# Fitting a minibinder to ribosomal protein bL21

The surface that the binder covered on bacterial large ribosomal subunit protein bL21 was made of strands and neighbouring loops, with nonpolar and polar side chains close together. All structures and binding effects described here were computed, and none was measured.

Target sequence: MYAIIEAGGKQHRVTEGERLRIDLRKDLKKGDKVDFDRVLMVGGDNFKVGAPLVEGAVVNAVVTDMGKDGEGVRGEKIRVYKKIRRHGYEKNRGHRQRYTEVRIEKISG

Starting 64-residue minibinder: SDYIVIMRFSDRNLAQAWYLLLQSEGVDVDLDEEKLELRISEEDIEQLSPEVRDVVYKRIKEQQ

Predicted structure:
């Protein structure tokens, strides 16, 4: 069973037990419940397509990672080989994408 | 080759949702972001799962 949801203006294909990264939600903490109620499609045993949303469908999730100090999970690791690196100021890299990571617990619909 | 428009949309979210679905079925799908049109080859329609294929054929028929 899978669903296609809209979260943060982006579409995601999800299955139960999957980890999903969405755009950062700073209001959330690890362990918080998140419900995605903008479900565009549900597939598997019964295929349903929304017009635009599948009525009565919801995807339940739990926050698994909010990164260090709740600032979000980075999408990429940077390796510095040898040089003096400039610490550590978001101003120089203020356009880094940060995420809230969740686990998909249940797809209802 | 035989790429055809299978679906047209007025809703970008739904167009993107179908794009993701068709990609997950393993077919080569093209989404025209400006026109909100999905195109696949006629040959690839037969590779879709039965329920998805039936909807695709129904949508093609409705657009004629």
């Amino acid at each position: 069973m899978y669903a296609i949801i809209e979260a943060g203006g982006k579409q995601h294909r999800v299955t139960e037990g999957e980890r999903l990264r969405i755009d950062l939600r700073k209001d959330l903490k690890k362990g918080d419940k998140v419900d995605f109620d903008r479900v565009l499609m549900v597939g598997g045993d019964n295929f349903k397509v929304g017009a635009p949303l599948v009525e009565g469908a919801v995807v339940n999730a739990v926050v698994t990672d909010m990164g260090k100090d709740g600032e979000g999970v980075r999408g990429e690791k940077i390796r510095v080989y040898k040089k003096i690196r400039r610490h550590g100021y978001e101003k120089n890299r203020g356009h880094r994408q940060r995420y809230t990571e969740v686990r998909i617990e249940k797809i209802s619909g | 080759s035989d790429y055809i428009v299978i679906m047209r949309f007025s809703d970008r979210n739904l167009a993107q949702a179908w794009y993701l679905l068709l990609q997950s079925e393993g077919v080569d799908v093209d989404l025209d972001e400006e026109k909100l049109e999905l195109r696949i080859s006629e040959e690839d329609i037969e590779q879709l799962s039965p329920e998805v294929r039936d909807v695709v054929y129904k949508r093609i028929k409705e657009q004629q």

In the starting model, the binder's helix 1 lay across the target's Tyr2, Ile4, Leu40, Met41, Phe47 and Val49 and hydrogen-bonded to its Glu6, Gln11 and Arg13. Helix 3 met the target's Phe47. Every edit was made in the binder, and each mutant was built on and compared with the template, the best design up to that point.

## Helix 1

In silico, valine in place of Trp18 with tyrosine in place of Ser24 lowered affinity sharply. No reliable bound arrangement emerged. Trp18 had covered the target's Met41, Phe47 and Val49, and Ser24 had hydrogen-bonded to its Arg13. Valine may have covered too little, or tyrosine may have been too bulky.

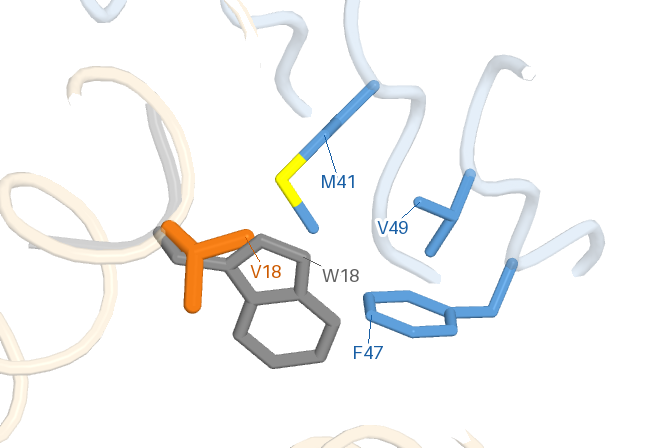
Valine (new, orange) in place of Trp18 (old, gray), with the target's Met41, Phe47 and Val49 in blue. These views use one predicted model apiece and draw its polar contacts as dashes; the text follows the consensus of the predictions, so the two can differ.

After arginine was put in place of Trp18, alanine in place of Leu20 and valine in place of Leu21, predicted affinity was far lower. The complex could not be modelled with confidence. Leu20 had touched the target's Ile4, Gln11 and His12, and Leu21 its Tyr2, Met41 and Phe47. Shortening both while bringing a charge onto nonpolar surface plausibly undermined the packing.

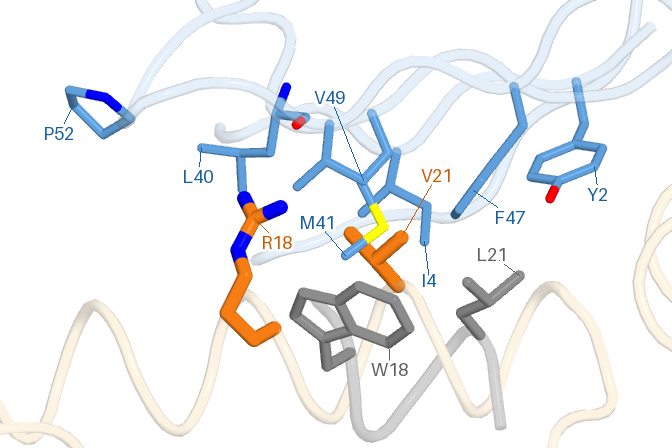
Arginine in place of Trp18 and valine in place of Leu21, laid onto the template's pose near the target's Tyr2, Met41, Phe47 and Val49.

The mutant with serine in place of Asn13 and phenylalanine in place of Trp18 was predicted to be a better binder. Ser13 kept the hydrogen bond to the target's Glu6 and the contact with Leu40, but lost the bond to Gln11. Phe18 still covered the target's Met41 and Val49, though not Phe47. Smaller side chains may have let the helix seat better, but the contacts did not explain the gain. This mutant became the template.

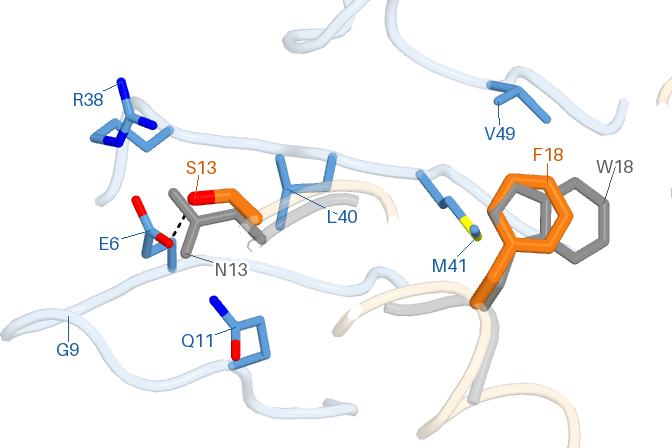
Serine in place of Asn13 and phenylalanine in place of Trp18, with the target's Glu6, Gln11, Leu40, Met41 and Val49.

## The target's loops

In silico, tyrosine in place of Asp11, arginine in place of Gln16 and arginine in place of Glu34 raised affinity. In the loop before helix 1, Asp11 had touched only the target's Pro52, whereas Tyr11 also reached Ala51. An aromatic ring suits such nonpolar neighbours better than a carboxylate, which may explain the gain. Arg16 kept the contact with the target's Gln11, Arg34 made no lasting contact, and Ser13 lost its bond to the target's Glu6. All three edits were carried forward.

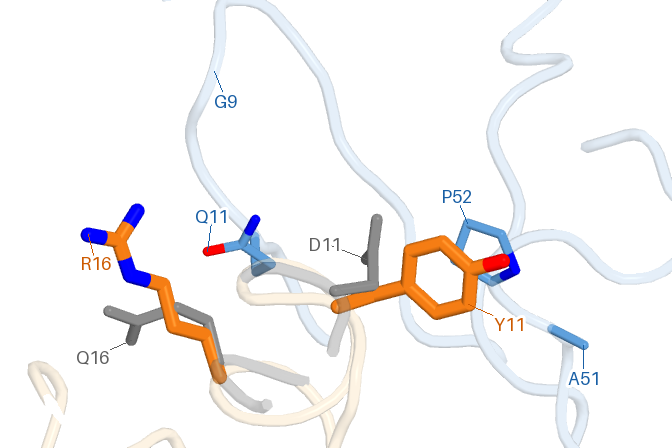
Tyrosine in place of Asp11 and arginine in place of Gln16, with the target's Gln11, Ala51 and Pro52.

After glycine was put in place of Ser1, isoleucine in place of Leu14, methionine in place of Leu31 and aspartate in place of Glu51, computed affinity was higher. Positions 1 and 31 made no steady contact. Leu14 had touched only the target's Val49, but the branched Ile14 also met Leu40, Gly50 and Pro52. On helix 3, Glu51 had only grazed the target's Gly44 and Phe47. The shorter Asp51 rested on both and hydrogen-bonded to the target's Tyr2 and Gly44 backbone.

Elsewhere, Tyr11 gained a hydrogen bond to the target's Ala51 backbone, and the backbones of Ser13 and Ala17 bonded to the target's Gln11. Ile14 and Asp51 were the likeliest contributors, although neither was tested alone. The mutant became the template.

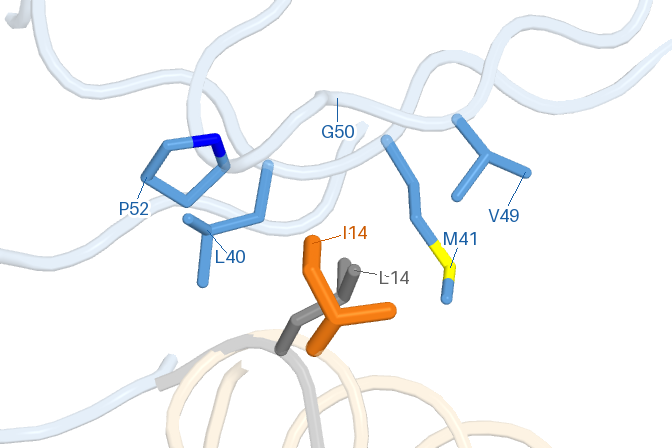
Isoleucine in place of Leu14, with the target's Leu40, Val49, Gly50 and Pro52.

## Where helices 1 and 3 met the target

With proline in place of Ala17 and leucine in place of Val55, the model pointed to a far worse binder. It gave no dependable pose. Ala17 had sat against the target's Ile4, Leu40 and Met41, and Val55 against its Phe47. Proline lacks the amide hydrogen a helix needs, so it probably distorted helix 1.

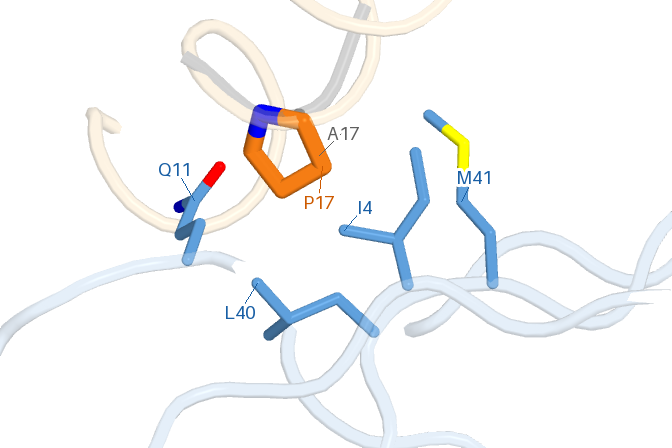
Proline in place of Ala17, laid onto the template's pose by the target's Ile4, Gln11, Leu40 and Met41.

In silico, glutamate in place of Asp28, arginine in place of Gln47, glutamate in place of Asp51 and alanine in place of Val55 greatly lowered affinity. Positions 28 and 47 stayed off the interface, and Ala55 still touched the target's Phe47. Glu51 kept both hydrogen bonds but no longer rested on the target's Gly44, and helix 1 lost its backbone bonds to the target's Gln11. The longer acid may have shifted the binder, though these changes seemed small for such a drop.

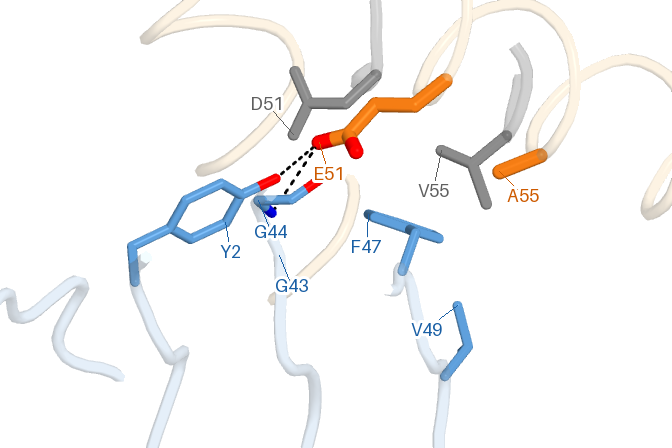
Glutamate in place of Asp51 and alanine in place of Val55, with the target's Tyr2, Gly44 and Phe47.

After leucine was put in place of Tyr11, asparagine in place of Ile14, threonine in place of Arg16 and tryptophan in place of Asp51, predicted affinity was much lower. The binder's placement was uncertain. Arg16 had only brushed the target, making the other edits likelier causes: they removed the ring beside the target's Pro52, put a polar amide by its Leu40 and Val49, and took away the carboxylate that bonded to its Tyr2.

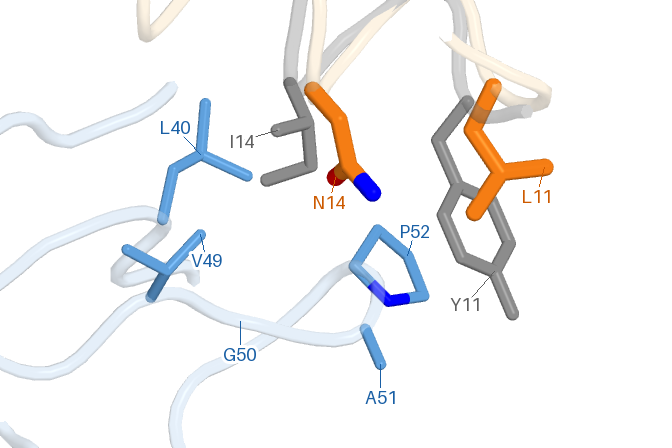
Asparagine in place of Ile14 and leucine in place of Tyr11, laid onto the template's pose near the target's Leu40, Val49, Ala51 and Pro52.

## The target-facing side of helix 1

The mutant with tyrosine in place of Arg16, methionine in place of Phe18 and threonine in place of Leu20 was predicted to bind about as well as the template. Tyr16 and Thr20 touched the target's Gln11, and Met18 its Met41. Contacts with the target's Val49 at position 18 and His12 at position 20 disappeared, as did both backbone bonds to Gln11. New packing by Leu21 and a salt bridge from Glu25 to the target's Arg13 may have compensated. The template was retained.

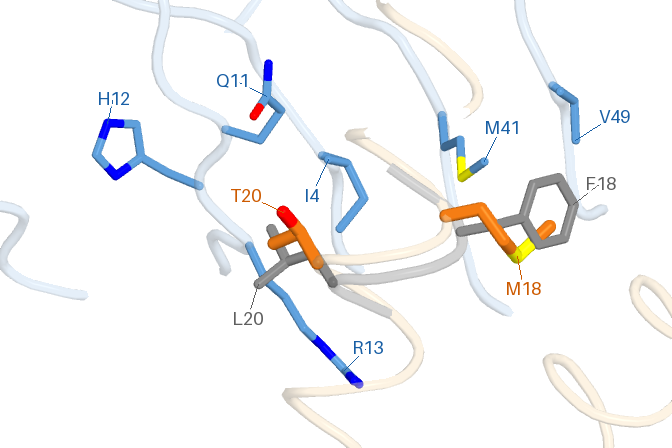
Threonine in place of Leu20 and methionine in place of Phe18, with the target's Gln11, His12, Met41 and Val49.

In silico, proline in place of Arg16, leucine in place of Ala17 and isoleucine in place of Leu21 reduced affinity steeply. No trustworthy complex resulted. Proline could have bent the helix, leucine could have overfilled alanine's space against the target's Ile4, Leu40 and Met41, and isoleucine could have disturbed packing on its Tyr2 and Phe47.

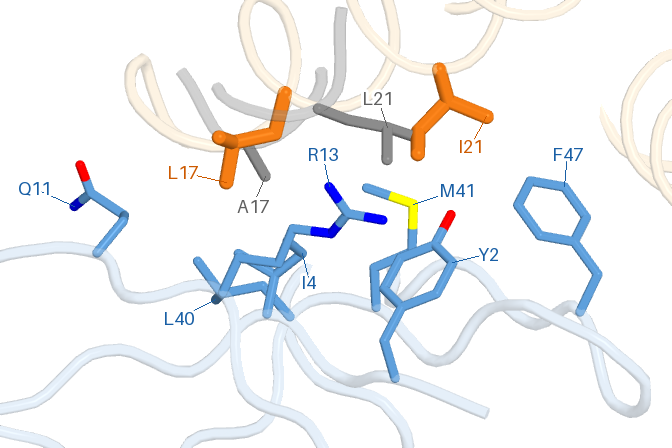
Leucine in place of Ala17 and isoleucine in place of Leu21, with the target's Tyr2, Ile4, Leu40, Met41 and Phe47.

After serine was put in place of Tyr11, methionine in place of Leu21, arginine in place of Ser24 and tryptophan in place of Asp51, computed affinity was far lower. Docking was too uncertain to show new contacts. Four contacting residues had changed at once, and Arg24 would have brought a positive charge beside the target's Arg13, perhaps repelling it.

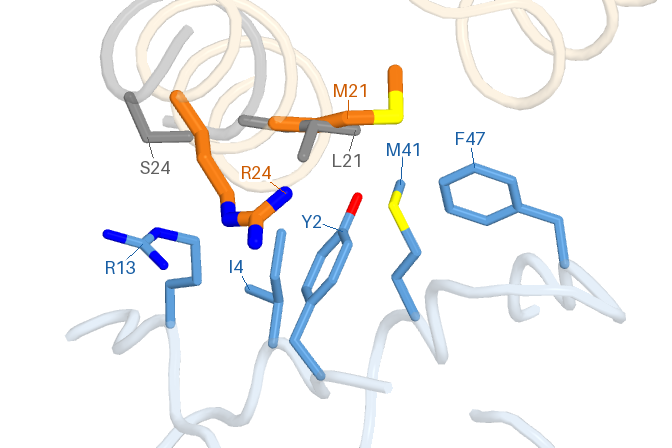
Methionine in place of Leu21 and arginine in place of Ser24, with the target's Tyr2, Arg13 and Phe47.

## Helix 3 and the periphery

Leucine in place of Met7 with glutamate in place of Asp51 gave what was predicted to be a much worse binder. Position 7, in strand 1, made no steady target contact. Glu51 again kept its hydrogen bonds but lost its packing on the target's Gly44, and the backbone bonds to Gln11 vanished. The repetition suggested that the acid's length mattered, although Leu7 could have affected the fold.

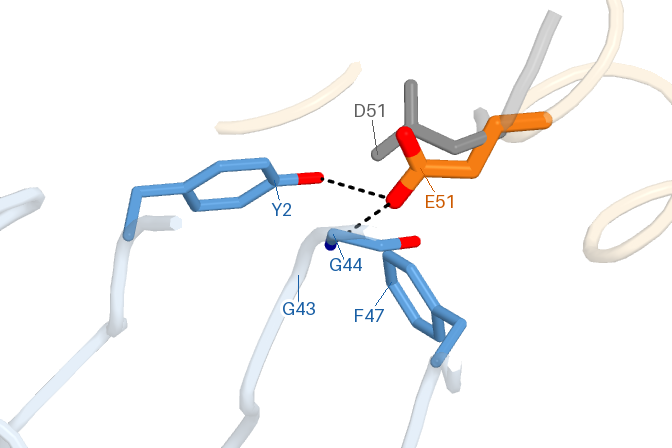
Glutamate in place of Asp51, with the target's Tyr2, Gly43, Gly44 and Phe47.

In silico, asparagine in place of Ser24, phenylalanine in place of Asp51 and threonine in place of Val52 lowered affinity greatly. Asn24 touched the target's Arg13 without serine's hydrogen bond. Phe51, whose ring could form neither of aspartate's bonds, only skimmed the target's Gly44. Thr52 lost valine's faint contact with the target's Tyr2, and Leu21 left the target's Phe47. The missing polar anchors probably contributed.

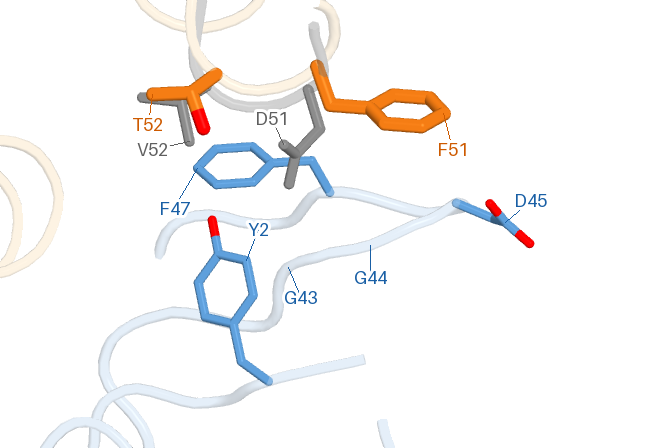
Phenylalanine in place of Asp51 and threonine in place of Val52, with the target's Tyr2, Gly44 and Phe47.

After threonine was put in place of Ala17 and alanine in place of Val52, predicted affinity was far lower. No convincing pose was found. Val52 had hardly touched the target, so suspicion fell on threonine, a branched, polar residue facing the target's Ile4, Leu40 and Met41. Ala52 might also have loosened the binder's own packing.

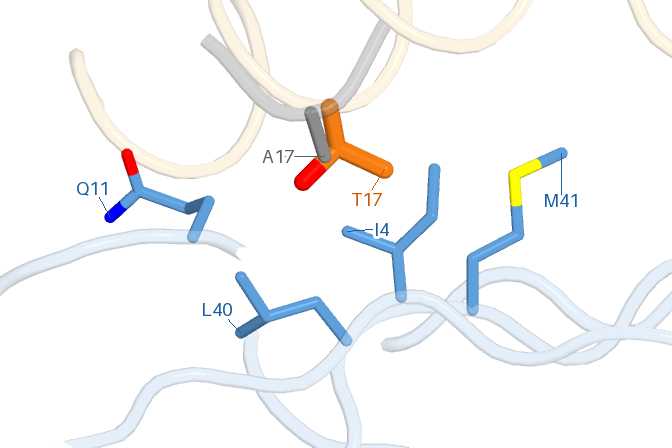
Threonine in place of Ala17, with the target's Ile4, Gln11, Leu40 and Met41.

Aspartate in place of Glu43 with asparagine in place of Asp54 was probably neutral for binding, by computation. These positions, on helices 2 and 3, made no lasting target contact before or after, consistent with the outcome. The template stayed unchanged.

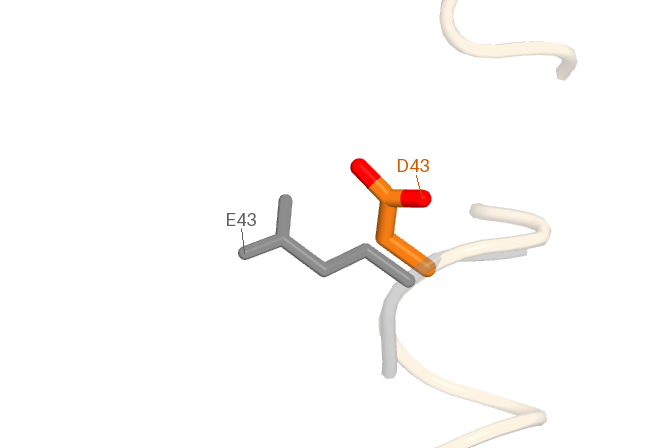
Aspartate in place of Glu43, with no target residue near enough to be drawn.

In silico, glutamine in place of Ser24 with glutamine in place of Arg59 lowered affinity. Gln24 kept the hydrogen bond to the target's Arg13 and added packing, while Gln59 lost a marginal contact with the target's Val49. Asp51 lost its bond to the target's Tyr2, and helix 1 its backbone bonds to Gln11. The longer side chain at position 24 may have nudged the binder aside.

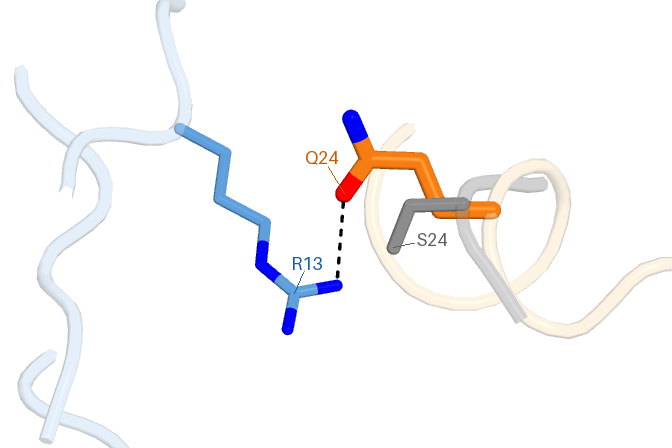
Glutamine in place of Ser24, with the target's Arg13.

## The whole interface

The best design was the template that introduced Ile14 and Asp51. It carried Gly1, Tyr11, Ser13, Ile14, Arg16, Phe18, Met31, Arg34 and Asp51, had a confidently modelled interface, and was predicted to bind far better than the start.

Final sequence: GDYIVIMRFSYRSIARAFYLLLQSEGVDVDMDERKLELRISEEDIEQLSPDVRDVVYKRIKEQQ

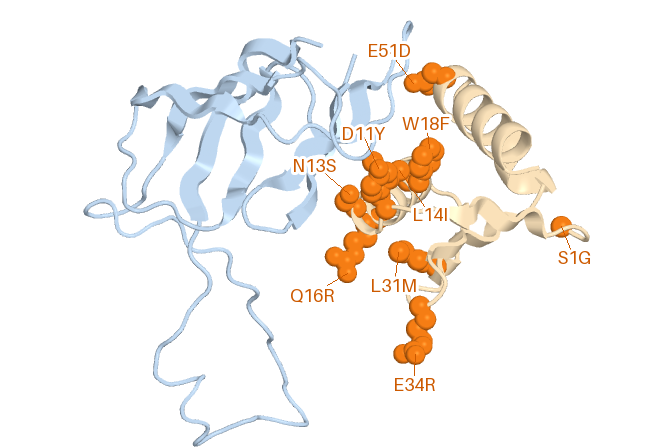
The final complex, with the target pale blue, the binder pale orange and side chains that differ from the start as orange spheres.

Because edits came in groups, preferences at single positions remained inferences. The predictions favored a nonpolar face on helix 1: isoleucine at 14 against the target's Leu40, Val49 and Pro52, a small alanine at 17 against its Ile4, Leu40 and Met41, a sizeable hydrophobic residue at 18 over its Met41, and leucine at 21 against its Tyr2 and Phe47. Around this face they favored tyrosine at 11 by the target's Ala51 and Pro52, serine at 13, and serine at 24 bonding to its Arg13. On helix 3 they favored a short aspartate at 51, bonded to the target's Tyr2 and Gly44, and valine at 55 on its Phe47.

Positions 16 and 20 appeared more tolerant. The predictions argued against proline within helix 1, anything larger than alanine at 17, polar or charged side chains at 14 and 18, bulk at 24, and a longer acid or an aromatic ring at 51.